Student: The target is a bacterial HEPN domain-containing protein. Where does the antibody Fv sit on it?

Target sequence: MTLPGVQQHASLAAGRWFELSLAEQLGNIGSEYERAWRWKRQGRQDYFEKAFARMLELLDLTLADRRWHNHRLKELTRLREQTCQEFNNEQRPGLSKYFLYFGILARSRA

Starting Fv: VH: QVQLVQSGAEVKKPGASVKVSCKASGYFFRGYGINWMRQAPGQGLEWMGWIYAYLRGTTYADKFQGRVTFTLDTSISTAYMELSRLRSDDTAVYYCARAQTQGLFSLAYWGQGTLVTVSS VL: DVVMTQSPLSLPVTLGQPASISCRSSQSLVSSYAVTLLHWYLQKPGQSPQLLIYLVSNRASGVPDRFSGSGSGTDFTLKISRVEAEDVGVYYCMQGSHLPFTFGQGTKLEIK

Co-folded model of the target and the binder:
């Protein structure tokens, strides 16, 4: 039985994603975010669309994680909105530092 | 500011097809899926399925598999639902909706509805 | 398919009094990662449905704090602490934990 709408990350959706800390989840999302922007700036539409889809699927898995259904839920919902807004408006990456921080934090705790 | 605007009411005969449009505005269309529901007169809501450009295309509720097709035109931010081999019990208001947050399927934004009447 | 059963189906209420609507699922809505995708909608007369409560207990934007949701597993409740005239309509619970997504039959709230 798989989560509705999860098809590219089936093994993560089976449980492994939900064993990660929030910092680890956001760090992985940040990697796809940076890939998506890199491909978009290079005009590589096919690669952009794949990275963007992976990024959103991981973010949606994080939003589905019950551990964050507390004071963090609104922050994470807004993060998804801001991420989509950046790519919709073709703004310069505004969330790079935010995601980088969690990638650093995840490695430091390891 | 998120808006979903649907095409107008339709009257069809049994055996025909109908195609309902849902034009989206106020958000990054490709970042979210479009869900389709219907509501027969005096009845409850029924989920028909959803379509999502980046993750996979389509999921249809088993009841509608083989008769319904969802498509998108991302150049004009529009979703379509086509239902074929219409029967009188397909008479309903058809709705498109977008989730607040895609992974939670909390349907926060709804179109105004499209009445499809199937009668001989 | 997961069957969502609402009770009562018709709910006449005096203005200013509390109201409570029950929704029961035929299967647990808790997944392997403990997410409960249970949402409530209000459809006012002549309007499209509007999201009222998401994830059991979270009020949607613009929804007054007289609305609250609770429950777990298979049993869920929507409460209105003081019913107002604008609350008239049909209330639906919906589960998004299992495909196909399914709605309850609806509870028609009326002022008596």
């Amino acid at each position: 039985m798989t989560l509705p709408g999860v098809q590219q990350h089936a093994s993560l959706a089976a449980g492994r994603w939900f064993e990660l800390s929030l910092a680890e989840q956001l760090g992985n999302i940040g990697s796809e975010y940076e890939r998506a922007w890199r491909w978009k700036r290079q005009g590589r539409q096919d690669y952009f669309e794949k990275a963007f889809a992976r990024m959103l699927e991981l973010l949606d898995l994080t939003l589905a994680d019950r551990r964050w259904h507390n004071h963090r839920l609104k922050e994470l919902t807004r993060l998804r909105e801001q991420t989509c807004q950046e790519f919709n408006n073709e703004q310069r990456p505004g969330l790079s530092k935010y995601f980088l921080y969690f990638g650093i934090l995840a490695r430091s705790r390891a | 500011q998120v808006q979903l605007v649907q095409s107008g009411a339709e009257v069809k005969k049994p055996g025909a097809s109908v195609k309902v449009s849902c034009k989206a505005s106020g958000y990054f269309f490709r970042g979210y899926g479009i869900n389709w529901m219907r509501q027969a007169p005096g009845q409850g809501l029924e989920w028909m399925g959803w379509i999502y450009a980046y993750l996979r295309g389509t999921t249809y509720a088993d009841k509608f598999q083989g008769r319904v097709t969802f498509t998108l035109d991302t150049s004009i931010s529009t979703a379509y639902m086509e239902l074929s081999r219409l029967r009188s019990d397909d008479t309903a208001v058809y709705y498109c909706a977008r989730a607040q947050t895609q992974g939670l399927f909390s349907l926060a934004y709804w179109g105004q509805g499209t009445l499809v009447t199937v009668s001989s | 398919d997961v069957v969502m059963t609402q009770s009562p189906l018709s709910l006449p209420v005096t203005l200013g009094q509390p109201a409570s609507i029950s929704c029961r699922s035929s299967q647990s809505l808790v997944s392997s990662y403990a997410v409960t995708l249970l949402h409530w909608y209000l459809q006012k007369p002549g309007q499209s449905p509007q999201l009222l409560i998401y994830l059991v207990s979270n009020r949607a934007s613009g929804v007054p704090d007289r609305f609250s949701g609770s429950g777990s597993g298979t049993d869920f409740t929507l409460k209105i602490s003081r019913v107002e005239a604008e609350d008239v309509g049909v209330y639906y619970c919906m589960q998004g934990s299992h495909l196909p997504f399914t709605f309850g039959q609806g509870t028609k709230l009326e002022i008596k």

Tutor: It covers a helical surface of mixed hydrophobic and charged residues, along with the N-terminal stretch and a loop between helices. The structures are models, and every effect on binding is predicted from them rather than measured. Numbering runs sequentially along each chain, and residues without a heavy-chain or light-chain label belong to the target.

Student: What does heavy-chain G103A do in CDR-H3?

Tutor: Computed binding goes up, so the replacement stays. Glycine only grazes target Asp60, whereas alanine rests against it. The added methyl probably fills a small gap and may steady the loop.

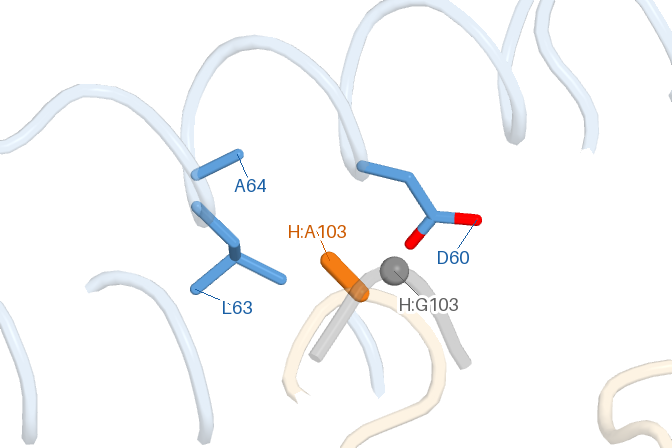
Heavy-chain G103A, with the old residue gray, the new one orange, and target Asp60, Leu63 and Ala64 blue. Throughout, dashed lines are the polar contacts of just the one model drawn; the text goes by what most predictions agree on, which may be fewer bonds.

Student: And heavy-chain Y52D, in CDR-H2?

Tutor: The design comes out about level with the best design so far, and tyrosine remains. Its hydrogen bond to Arg80 disappears, and aspartate finds no lasting partner, which suggests that this bond contributes little.

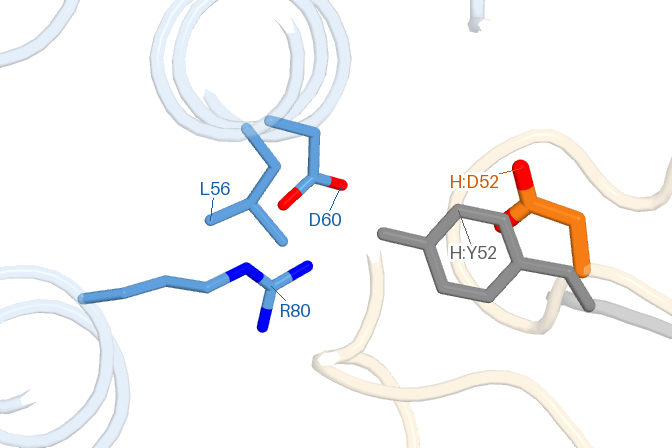
Heavy-chain Y52D with target Leu56, Asp60 and Arg80.

Student: What about light-chain A34V, in CDR-L1?

Tutor: That raises computed binding and is carried forward. Alanine merely brushes Leu3, Ala64 and Arg66, while valine reaches the ring of Phe18. Its neighbours, light-chain Tyr33 and Val35, gain backbone hydrogen bonds to target Arg66 and Ala64, respectively. A better hydrophobic fit seems to seat the whole loop.

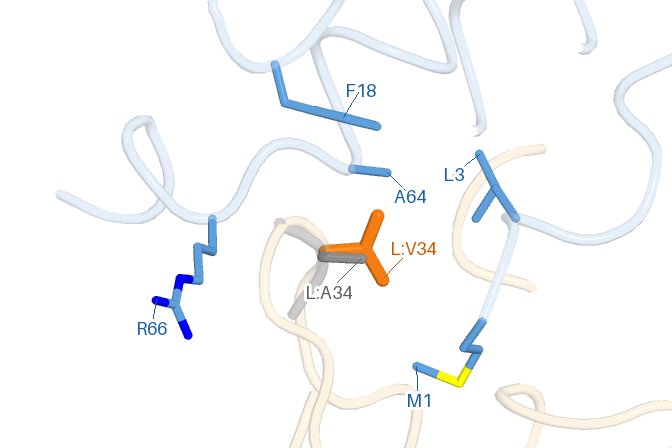
Light-chain A34V with target Leu3, Phe18, Ala64 and Arg66.

Student: How does light-chain L37F fare in the same loop?

Tutor: Computed binding hardly moves, so leucine stays. Phenylalanine firms up a faint contact with Leu3, but heavy-chain contacts with target Gly5 and Leu63 drop away, perhaps cancelling the gain.

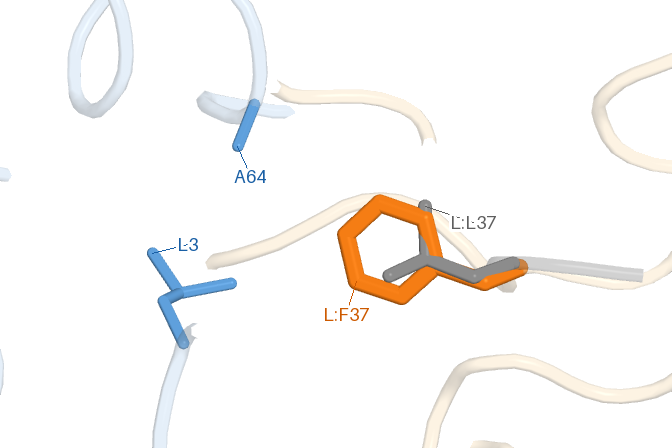
Light-chain L37F with target Leu3 and Ala64.

Student: What happens with heavy-chain L55S, in CDR-H2?

Tutor: There is no real change in computed binding, and the design is set aside. Leucine lies against Gln8 and Ala53, whereas serine only skims Ala53. Hydrophobic bulk appears dispensable here.

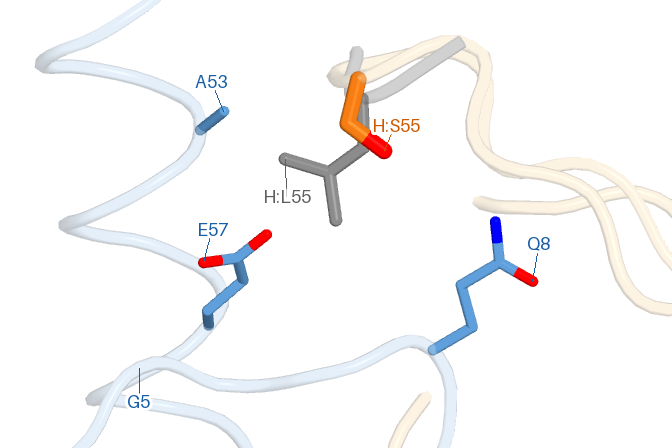
Heavy-chain L55S with target Gln8 and Ala53.

Student: And next door, heavy-chain Y54L?

Tutor: Computed binding holds about steady, and tyrosine is retained. It contacts Phe52, Ala53 and Leu56 and hydrogen-bonds to Asp60. Leucine keeps Ala53 and picks up Phe87, so another hydrophobic side chain can apparently serve without the hydrogen bond.

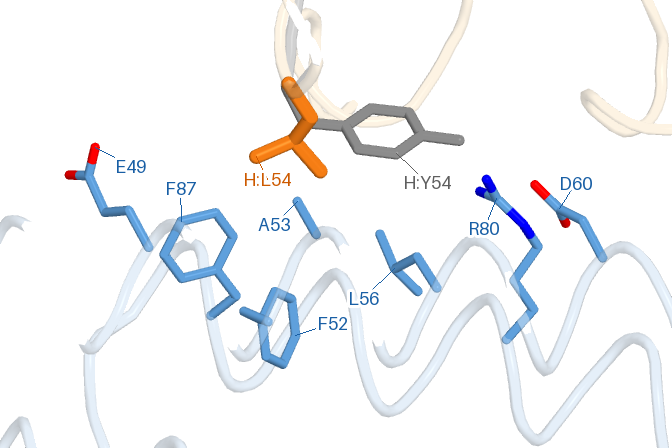
Heavy-chain Y54L with target Phe52, Ala53, Leu56, Asp60 and Phe87.

Student: What comes of heavy-chain Y52S + heavy-chain Y54V + light-chain S32Q?

Tutor: Together they leave computed binding about where it is, and none is kept. The new serine gives up tyrosine's contact with Gly5 and just grazes Gln7. Valine holds Phe52 and Ala53 and adds Glu49, but loses Leu56 and the Asp60 bond. In CDR-L1, glutamine brushes Arg66 as lightly as the serine it replaces. Their separate effects can't be untangled.

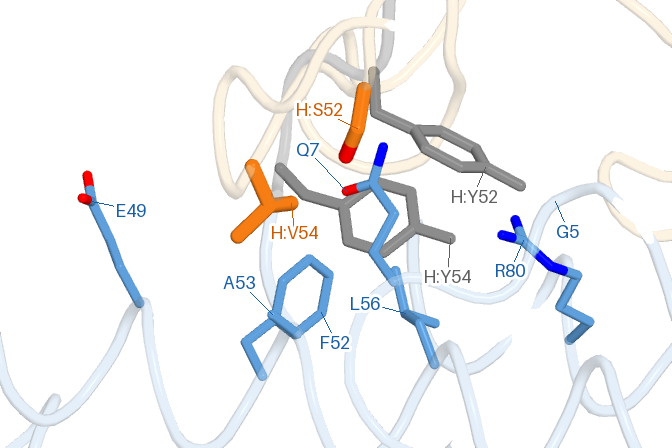
Heavy-chain Y52S + Y54V with target Gly5, Gln7, Glu49, Phe52 and Ala53.

Student: What about light-chain S32Y alone?

Tutor: Computed binding is essentially unchanged, so serine remains. Tyrosine also makes only glancing contact with Arg66, which suggests that the side chain here is peripheral.

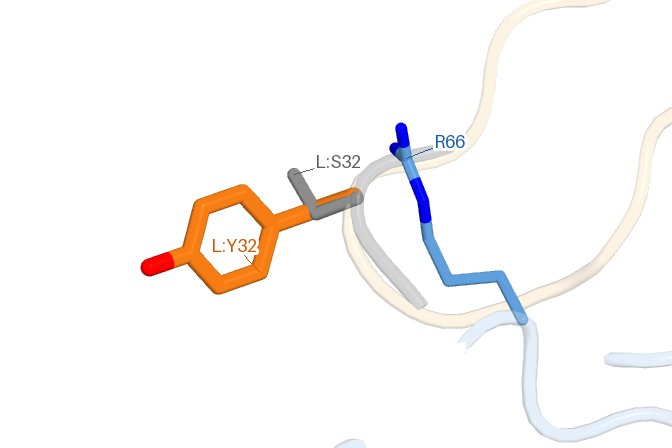
Light-chain S32Y with target Arg66.

Student: And light-chain G96S, in CDR-L3?

Tutor: It roughly matches the best design so far in computed binding and isn't adopted. Glycine and serine both sit at the fringe of Pro4, and the hydroxyl finds no target partner. Contacts lost elsewhere, with Met1, Gly5 and Ala53, carry no evident cost.

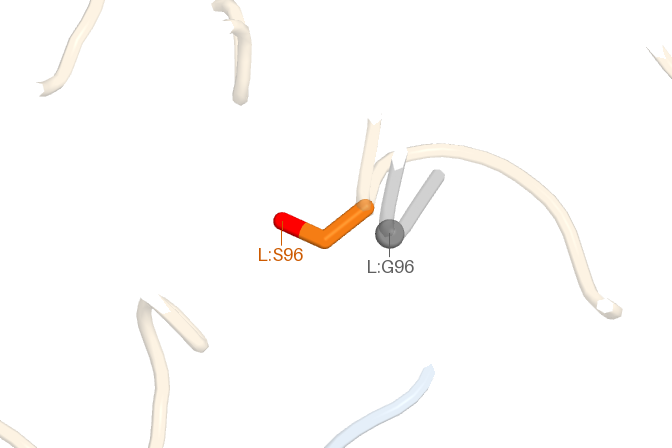
Light-chain G96S, with no target residue near enough to be drawn.

Student: What does heavy-chain T101Q do in CDR-H3?

Tutor: Computed binding goes up, making this the best design so far. Threonine leans on Leu63, while glutamine only skims Leu63 and Thr77. Heavy-chain Ala103 now meets target Leu63, so the loop may settle differently, but the contacts don't clearly explain the gain.

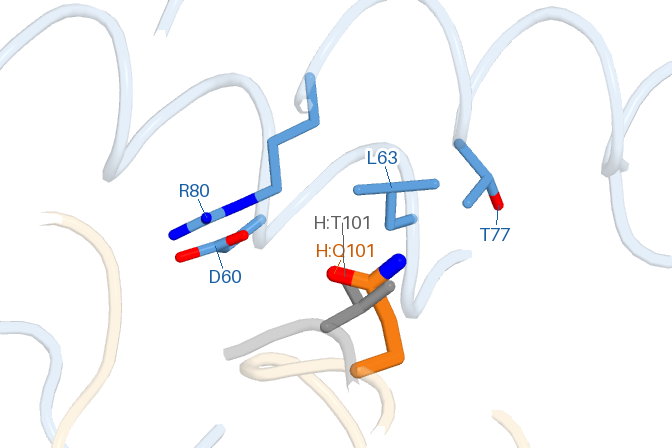
Heavy-chain T101Q with target Asp60, Leu63, Thr77 and Arg80.

Student: How about heavy-chain Y54K?

Tutor: Down goes computed binding, so tyrosine stays. In the best design so far, its ring lies against Glu49, Ala53 and Phe87. Lysine trades that for a salt bridge to Glu49, and heavy-chain Ala103 loses target Leu63. Since leucine is tolerated here, as is valine in a combination, the position probably needs hydrophobic contact more than a charge pair.

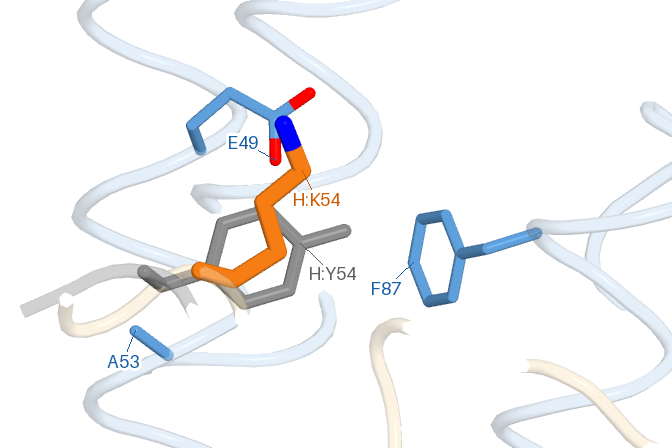
Heavy-chain Y54K with target Glu49, Ala53 and Phe87.

Student: And heavy-chain Y52K + L55S + T59R, all in CDR-H2?

Tutor: Computed binding rises, and all three are carried forward. Where tyrosine hydrogen-bonds to Arg80, lysine lies along Gly5, bonds to its backbone and forms a salt bridge with Glu57. Serine, like leucine just before it, makes only faint contacts, and neither threonine nor arginine engages the target steadily. Heavy-chain Tyr54 also shifts from target Glu49 toward Leu56 and Glu57. Lysine offers reach and positive charge that aspartate and serine lack, making it a plausible contributor, but no design isolates it.

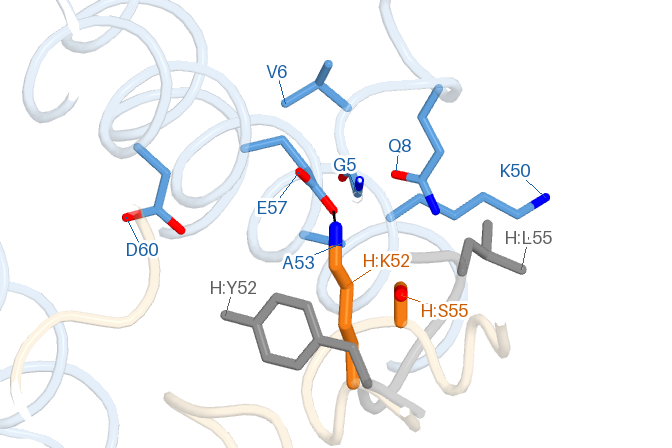
Heavy-chain Y52K + L55S with target Gly5, Gln8, Ala53 and Glu57.

Student: What does light-chain V34F give?

Tutor: About the same computed binding, so valine is kept. It already contacts Leu3, Phe18 and Ala64. Phenylalanine adds Met1 and Thr2, but heavy-chain contacts with target Pro4, Glu57 and Leu63 are lost. Bulk beyond valine seems to redistribute contact without a net benefit.

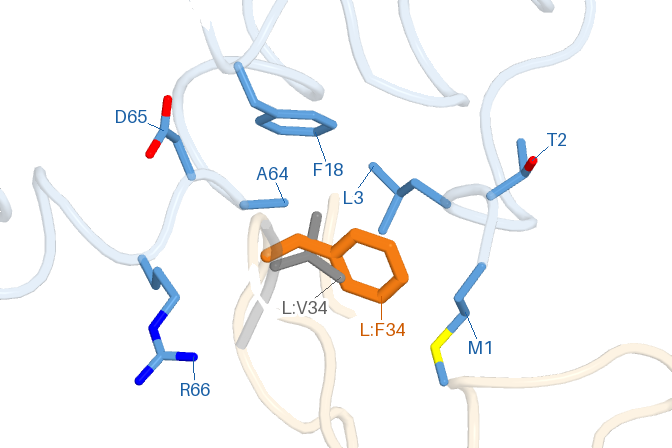
Light-chain V34F with target Met1, Thr2, Leu3, Phe18 and Ala64.

Student: What about heavy-chain G31Q + heavy-chain S55Q + light-chain V35D?

Tutor: Computed binding goes down sharply, and none is retained. Light-chain Val35 nestles against target Ala64, Arg66 and His69. Aspartate there gains a hydrogen bond to His69 but loses Ala64, including the backbone bond. In CDR-H1, heavy-chain Gln31 keeps glycine's backbone bond to Arg80 and adds Cys84, while heavy-chain Phe28 loses target Phe52 and Cys84. Heavy-chain Gln55 stays as marginal as serine, yet the nearby salt bridge to Glu57 breaks. Burying a charge or crowding CDR-H1 could be responsible, though no single replacement can be blamed.

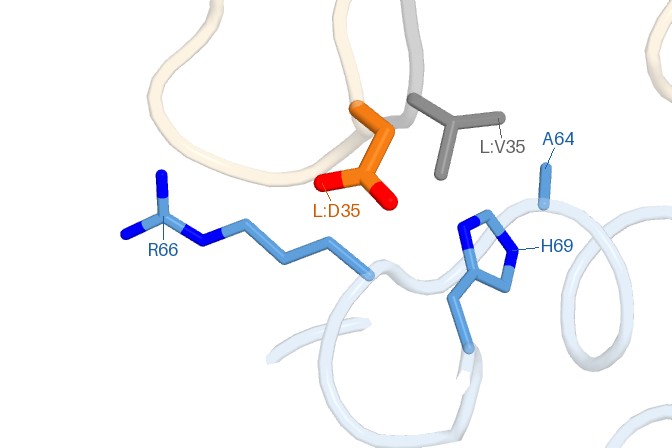
Light-chain V35D with target Ala64, Arg66 and His69.

Student: And heavy-chain L104I, in CDR-H3?

Tutor: Computed binding stays about level, and leucine remains. It only grazes Leu63 and His69, and isoleucine makes no consistent contact, so there is probably little to lose.

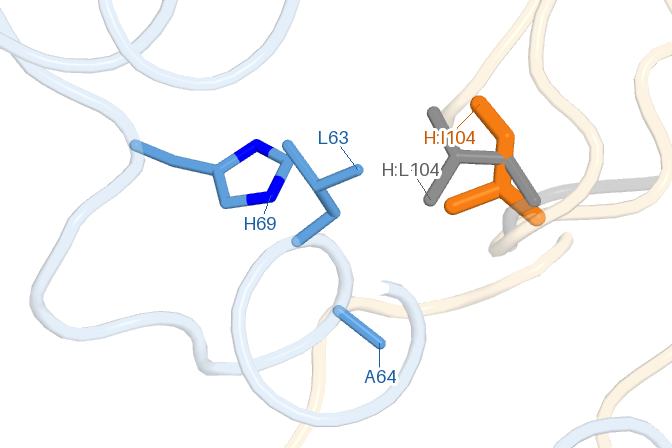
Heavy-chain L104I with target Leu63, Ala64 and His69.

Student: Which design ranks highest overall?

Tutor: The one with heavy-chain Y52K + L55S + T59R + T101Q + G103A and light-chain A34V. Its computed binding is far above that of the start, and its interface is predicted with confidence.

Its sequence: VH: QVQLVQSGAEVKKPGASVKVSCKASGYFFRGYGINWMRQAPGQGLEWMGWIKAYSRGTRYADKFQGRVTFTLDTSISTAYMELSRLRSDDTAVYYCARAQQQALFSLAYWGQGTLVTVSS VL: DVVMTQSPLSLPVTLGQPASISCRSSQSLVSSYVVTLLHWYLQKPGQSPQLLIYLVSNRASGVPDRFSGSGSGTDFTLKISRVEAEDVGVYYCMQGSHLPFTFGQGTKLEIK

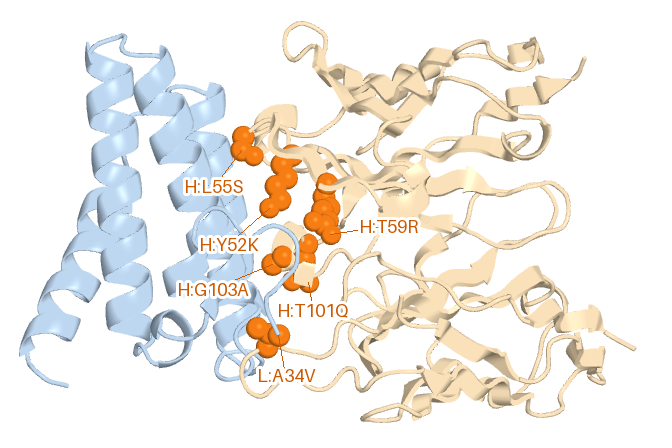
The whole final complex, with the target pale blue, the binder pale orange and side chains that differ from the start as orange spheres.

Student: So what does this target want from a binder?

Tutor: The predictions favor hydrophobic side chains at light-chain positions 33 to 35. Light-chain Tyr33 and Val34 cover target Phe18, while the loop's backbone bonds to Ala64 and Arg66. Heavy-chain Trp50 and Phe105, with light-chain Leu99 and Phe101, surround target Pro4.

On the helices, they favor heavy-chain Phe28 against target Phe52 and Cys84, a hydrophobic residue at heavy-chain 54, alanine over glycine at heavy-chain 103, and glutamine over threonine at heavy-chain 101. Positive heavy-chain Arg30 and Lys52 pair with target Glu49 and Glu57, respectively, although the support for lysine comes from a combined design.

They argue against lysine at heavy-chain 54, and against combining aspartate at light-chain 35 with glutamines at heavy-chain 31 and 55. Larger aromatic side chains at light-chain 32, 34 or 37 bring no further predicted gain.